# Tuning a minibinder against a Photorhabdus LprI-like protein

The target was a lysozyme inhibitor LprI-like N-terminal domain-containing protein from Photorhabdus, or possibly one domain of it.

Target sequence: MKILFSIMIIFSSMAYAGQIDDSLDACLDKSFSTPDISLCYSNATDEWDKELNIEYKKLLNILDNNQRKELIRAQKSWLEYRDNYYSFLRDFYTRDGTMWGNLGAEKRMELVKEKVNNLKSLFDSVQPK

Starting minibinder: DEDDEDAESFMSSEALDAMEELLDASDDMDDDDLIEFARKLAAGEDPSTASAIFDMLRLILSN

The site was largely helical. The target's Leu52, Tyr56, Leu60, Ile72 and Leu79 offered nonpolar surface amid the positively charged Lys57, Arg68, Lys69, Arg73 and Lys76. The 63-residue binder met it mainly with its N-terminal loop, helix 1 and helix 3.

All structures here were computed rather than measured, so every effect on binding is a prediction. Each step made substitutions in the parent, meaning the best design up to that point.

## Step 1: E8G/M11L/S12Y

In the binder's N-terminal loop, Met11 lay against target Leu52, Asn53, Tyr56 and Gln75, while Glu8 and Ser12 only grazed the surface. The variant's predicted affinity was roughly maintained, and the starting design remained the parent. Leu11 reached the same partners as methionine, suggesting that another aliphatic side chain could fill this spot.

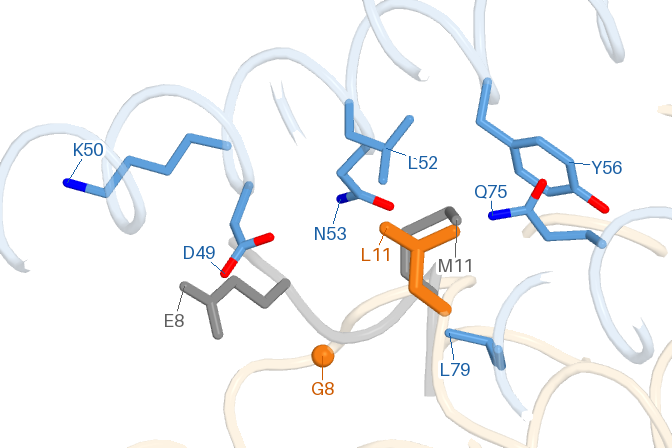
M11L and E8G, with old side chains in gray, new in orange, and target residues including Leu52, Asn53, Tyr56 and Gln75 in blue. Dashes in these pictures mark polar contacts in a single prediction; a bond that most other predictions lack is treated as absent in the text.

## Step 2: L16Q/D55E/L59K/I60V

Leu16 of helix 1 nestled among target Tyr56, Ile72, Gln75, Lys76 and Leu79. In helix 3, Leu59 met target Leu60, Asn61 and Arg68, while Asp55 and Ile60 were peripheral. Against the parent, the variant lost on predicted affinity.

Gln16 hydrogen-bonded to target Tyr56 but gave up Ile72, Gln75 and Leu79. That lost packing may have outweighed a new salt bridge from Glu55 to target Lys57.

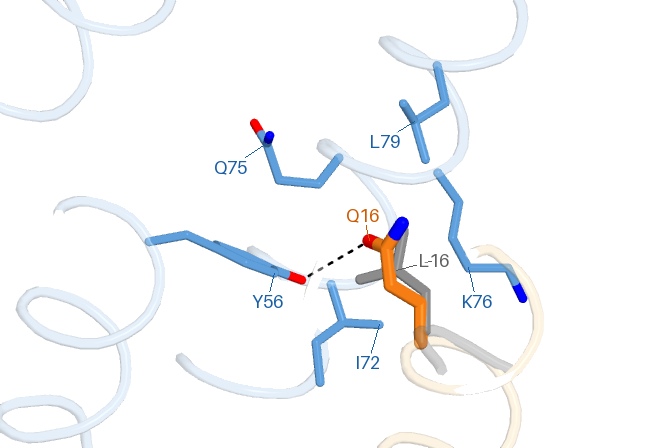
L16Q among target Tyr56, Ile72, Gln75, Lys76 and Leu79.

## Step 3: A7K/F10N/E20Y/M56A

Binder Ala7 made a backbone hydrogen bond to target Asn53, and Glu20 paired with target Lys76. Binder Phe10 and Met56 both covered target Leu60 and nearby residues. Modeled engagement of the target waned.

Tyr20 found target Lys69, Ile72 and Arg73, but the other substituted positions kept little or no contact. Removing two large hydrophobic side chains probably cost more than the tyrosine supplied.

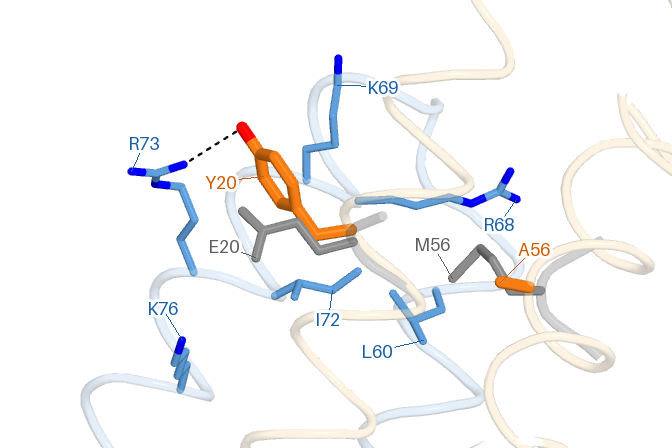
E20Y and M56A with target Leu60, Arg68, Lys69, Ile72, Arg73 and Lys76.

## Step 4: M19Y/I60Q

Binder Met19 brushed target Tyr56 and Ile72, and Ile60 skirted target Asn65 and Arg68. The variant's interface was predicted to bind far worse.

Tyr19 leaned on target Ile72, and Gln60 hydrogen-bonded to target Asn65 and Arg68. However, binder Leu23 and Asn63 lost target Asn65, and Met56 lost target Leu60. The new contacts may have displaced more useful ones.

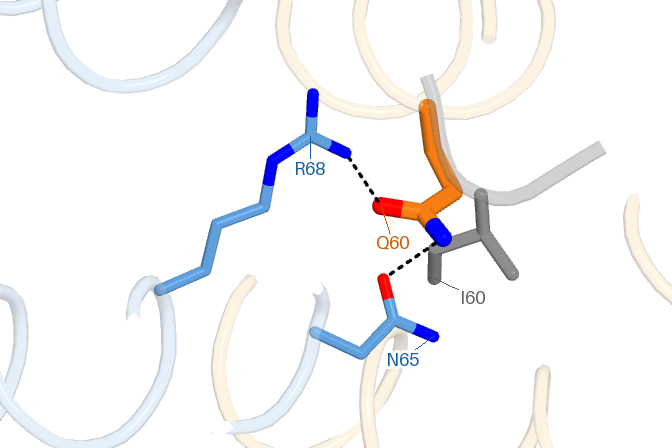
I60Q beside target Asn65 and Arg68.

## Step 5: F10I/L16T/L23R

Binder Phe10 and Leu16 both touched target Tyr56, while Leu23 rested on target Asn65, Arg68 and Lys69. Predicted affinity decreased sharply.

The variant could not be placed reliably on the target, so its contacts were unknown. Plausibly, threonine buried too little surface and arginine was repelled by its positive neighbors.

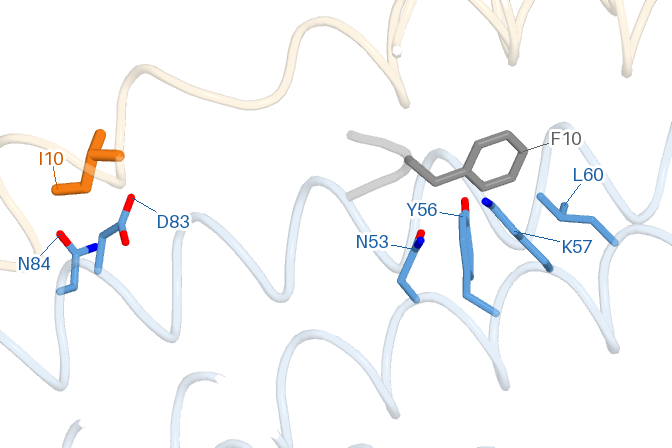
F10I, overlaid on the parent's pose, near target Tyr56, Lys57 and Leu60.

## Step 6: D4R/L16I/D17Q

Binder Asp4 and Asp17 formed salt bridges with target Lys50 and Lys76, respectively, and Leu16 spanned the patch from target Tyr56 to Leu79. The variant trailed the parent in computed affinity.

Arg4 paired with target Glu51, but Gln17 could not keep its salt bridge, and Ile16 retained only target Lys76 and Leu79. Isoleucine branches closer to the backbone than leucine, so shape may matter here as well as hydrophobicity.

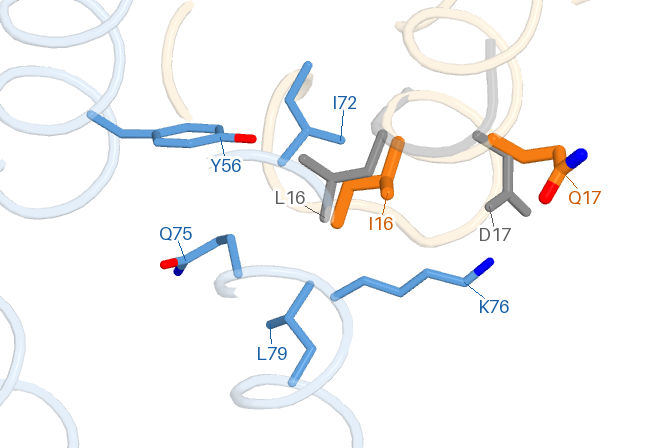
L16I and D17Q facing target Tyr56, Ile72, Lys76 and Leu79.

## Step 7: L23M/N63R

Binder Leu23 sat against target Asn65, Arg68 and Lys69, and the C-terminal Asn63 hydrogen-bonded to target Asn65. Predicted engagement weakened.

Met23 kept leucine's partners, but Arg63 found no stable contact, perhaps repelled by target Arg68. Binder Leu16 also lost target Ile72, and Asp24 its salt bridge to target Lys69, hinting that helix 1 had shifted.

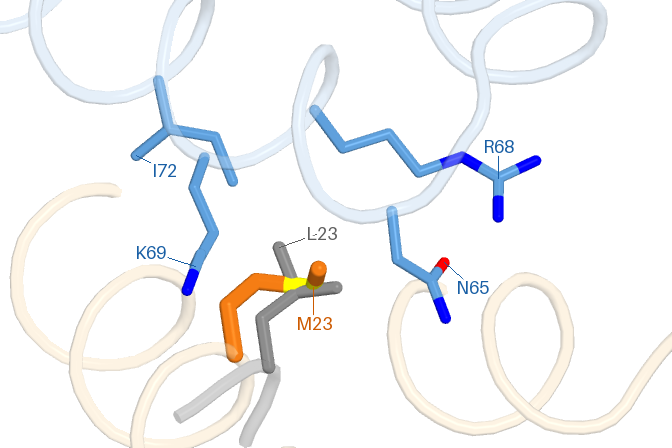
L23M with target Asn65, Arg68, Lys69 and Ile72.

## Step 8: L41Q/D55Y

Leu41 in helix 2 had no lasting contact with the target, and Asp55 in helix 3 scarcely reached target Lys57. The new interface was predicted to bind better, and L41Q/D55Y became the parent.

Tyr55 settled against target Lys57 and Leu60 and hydrogen-bonded to the Lys57 backbone, although Met11 stopped packing against target Asn53. An aromatic ring can cover the nonpolar stem of a lysine. Since Gln41 stayed off the interface, Tyr55 was the likelier contributor, though it was not tested alone.

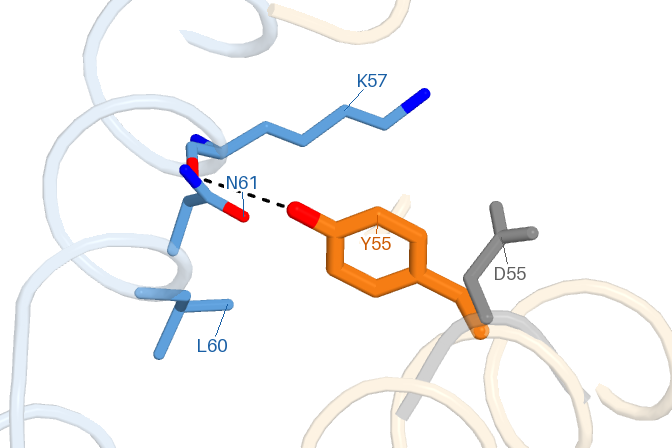
D55Y beside target Lys57, Leu60 and Asn61.

## Step 9: D4E/I60F

In the new parent, Asp4 grazed target Lys57, and Ile60 lightly touched target Asn65 and Arg68. Predicted affinity fell steeply.

Glu4 held no contact, while Phe60 took up target Asn65 and binder Leu23 lost it. Gln60 had accompanied the same loss, suggesting that longer side chains at position 60 crowd Leu23, whether polar or not.

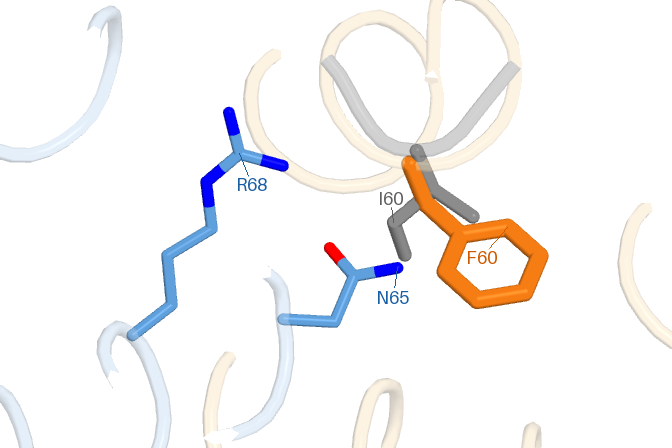
I60F beside target Asn65 and Arg68.

## Step 10: M11F/E20K/Y55H/L59V

Binder Met11 contacted target Leu52, Tyr56 and Gln75, and Glu20 bridged target Arg73 and Lys76. Binder Tyr55 and Leu59 shared target Leu60. Against the parent, the variant lost on modeled affinity.

Phe11 lay on target Tyr56 and Lys57 as binder Phe10 moved onto target Leu52, Gln75 and Leu79. Lys20 forfeited the salt bridges, and neither His55 nor Val59 covered target Leu60. Charge reversal and thinner packing could both have contributed.

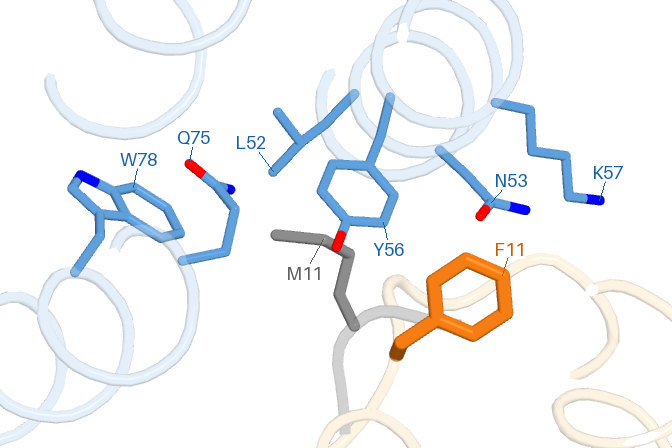
M11F with target Leu52, Tyr56, Lys57 and Gln75.

## Step 11: S9F/F10T/N63Q

Binder Ser9 skimmed target Asn53, while Phe10 made a backbone hydrogen bond to it and covered target Tyr56 and Lys57. Binder Asn63 hydrogen-bonded to target Asn65 and Arg68. Predicted engagement persisted about unchanged, so the parent was kept.

Phe9 took over the Asn53 bond and the Lys57 packing, while Thr10 and Gln63 made only glancing contact. One aromatic ring seemed to compensate for the other.

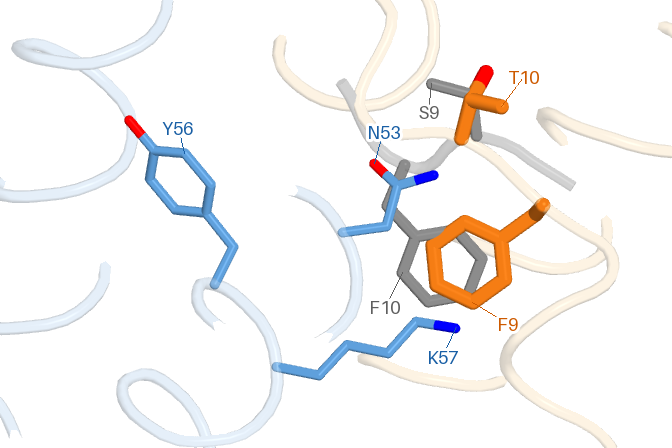
S9F and F10T near target Asn53, Tyr56 and Lys57.

## Step 12: D4I/E8S/E20L/L23D

Binder Asp4 and Glu8 were marginal, whereas Glu20 paired with target Arg73 and Lys76, and Leu23 lay across target Asn65, Arg68 and Lys69. The interface was computed to bind far worse.

Leu20 traded salt bridges for packing. Asp23 paired with target Arg68 but left Asn65, and binder Tyr55 and Met56 both came off target Leu60. Even among basic residues, a complementary charge may be a poor replacement for well-fitted nonpolar surface.

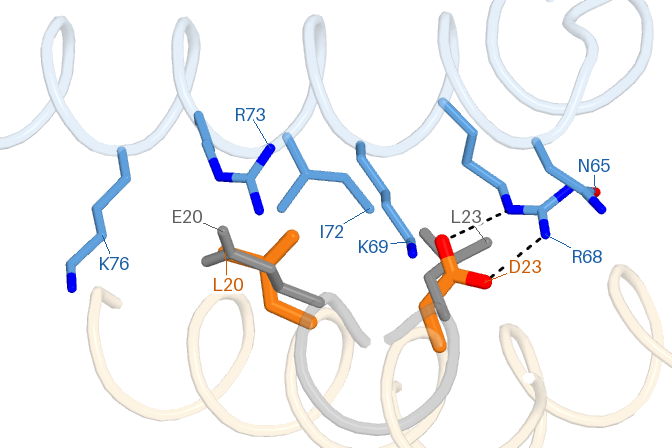
L23D and E20L with target Asn65, Arg68, Lys69, Ile72, Arg73 and Lys76.

## Step 13: S9F/M19Q/N63Q

Binder Ser9 lay just within reach of target Asn53, as did Met19 of target Tyr56 and Ile72. Binder Asn63 bonded to target Asn65 and Arg68. Predicted affinity increased, and all three substitutions were carried forward.

Gln19 packed against target Tyr56 and hydrogen-bonded to it, Phe9 met target Asn53, and Gln63 met target Asn65. Binder Glu20 gained target Ile72, while Tyr55 exchanged its bond to target Lys57 and its Leu60 packing for a hydrogen bond to Asn61. The comparison with step 11 pointed toward Gln19, whose amide suits a tyrosine hydroxyl, but those variants also differed at position 10.

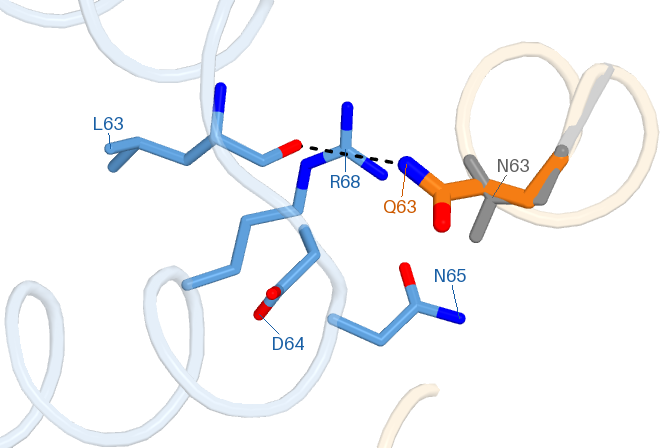
N63Q near target Leu63, Asp64, Asn65 and Arg68, with the old binder overlaid on the new pose.

## Step 14: F10T/S12T/D28V/M29L

Binder Phe10 contacted target Asn53, Tyr56 and Lys57, and Ser12 brushed target Leu79. Binder Asp28 and Met29 had no persistent target partners. The variant won on predicted affinity and became the parent.

With little contact from Thr10, Phe9 took over target Tyr56 and Lys57 and gained a backbone hydrogen bond to Asn53. Binder Glu8 lost its backbone bond to that residue, and Gln19 its packing on target Tyr56. The loop may have fitted better with a single ring, but the contacts did not reveal what the other substitutions contributed.

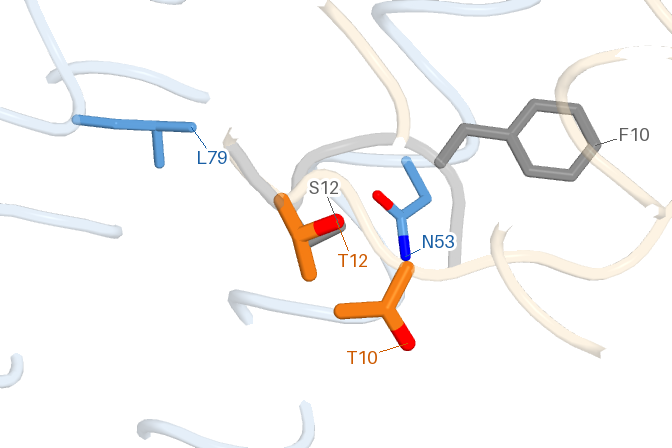
F10T and S12T near target Asn53 and Leu79, with the old binder overlaid on the new pose.

## Step 15: L16E/E20R

Binder Leu16 sat among target Tyr56, Ile72, Gln75 and Lys76, while Glu20 touched target Ile72 and bridged Arg73 and Lys76. Predicted engagement waned drastically.

No trustworthy pose emerged. Burying a carboxylate at position 16 and pointing an arginine toward positive charges were both plausible penalties.

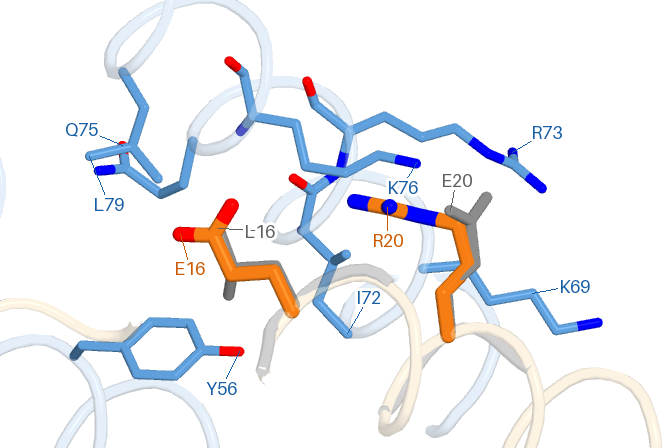
L16E and E20R, overlaid on the parent's pose, near target Tyr56, Ile72, Arg73 and Lys76.

## Step 16: A7L/L23F

Binder Ala7 glanced off target Lys57, and Leu23 still rested on target Asn65, Arg68 and Lys69. The resulting interface was predicted to bind much worse.

Leu7 gained a backbone hydrogen bond to target Lys57, and Phe23 kept leucine's partners. Yet binder Leu16 and Glu20 both lost target Ile72, and Gln63 lost its bond to the backbone of target Leu63. The bulky ring may have levered helix 1 out of position.

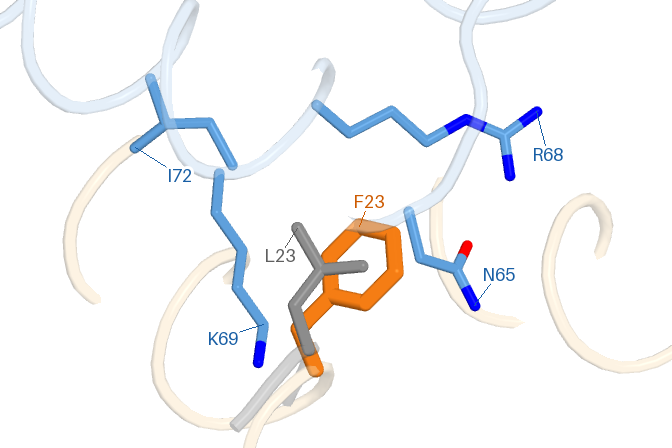
L23F with target Asn65, Arg68, Lys69 and Ile72.

## Step 17: E8Q/L16N

Binder Glu8 only fringed target Lys57, whereas Leu16 occupied the patch around target Tyr56 and Ile72. Computed affinity decreased greatly.

The binding geometry was too uncertain to assign contacts. The likelier cause was Asn16, which resembles leucine in shape but carries an amide that is costly to remove from water.

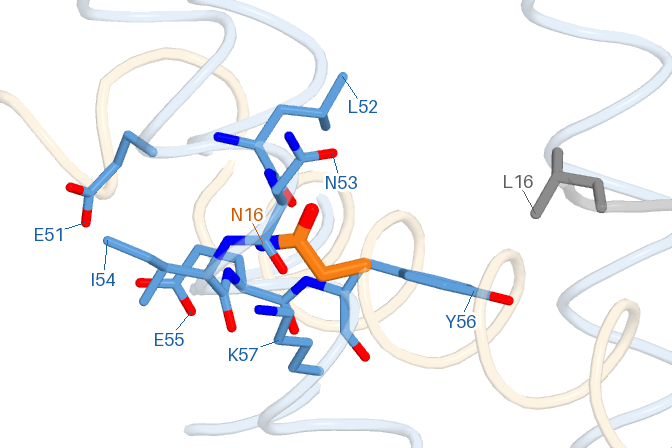
L16N, overlaid on the parent's pose, with target residues Glu51 through Lys57.

## The final design and what the target wants

The best design came from step 14 and was predicted to bind far better than the start, with a confidently modeled interface. It carried S9F/F10T/S12T/M19Q/D28V/M29L/L41Q/D55Y/N63Q.

Final sequence: DEDDEDAEFTMTSEALDAQEELLDASDVLDDDDLIEFARKQAAGEDPSTASAIFYMLRLILSQ

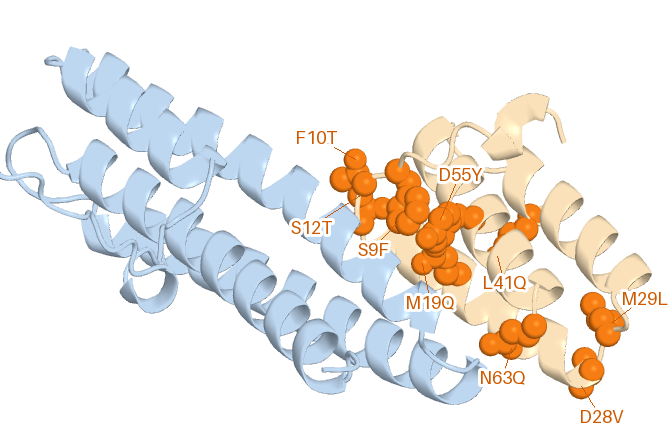
The final complex, with the target in pale blue, the binder in pale orange, and side chains that differ from the start as orange spheres.

Because substitutions always came in groups, the preferences at single positions are inferences. The predictions favored leucines at binder positions 16 and 23, the first against target Tyr56 and Ile72 and the second across target Asn65, Arg68 and Lys69. Around them, binder Asp17, Glu20, Asp24 and Asp27 supplied negative charge for target Lys69, Arg73 and Lys76, and Gln19 offered a hydrogen bond to target Tyr56.

In the binder's loop, the predictions favored an aromatic ring near target Tyr56 and Lys57, with methionine or perhaps leucine at position 11. In helix 3, they favored Tyr55 beside target Lys57 and Asn61, with the hydrophobic Met56 and Leu59 covering target Leu60.

They argued against polar or beta-branched residues at binder position 16, loss of the acid at 20, charge or extra bulk at 23, and longer side chains at 60. Overall, they favored adding contacts at the rim of the site while leaving the two helix 1 leucines seated.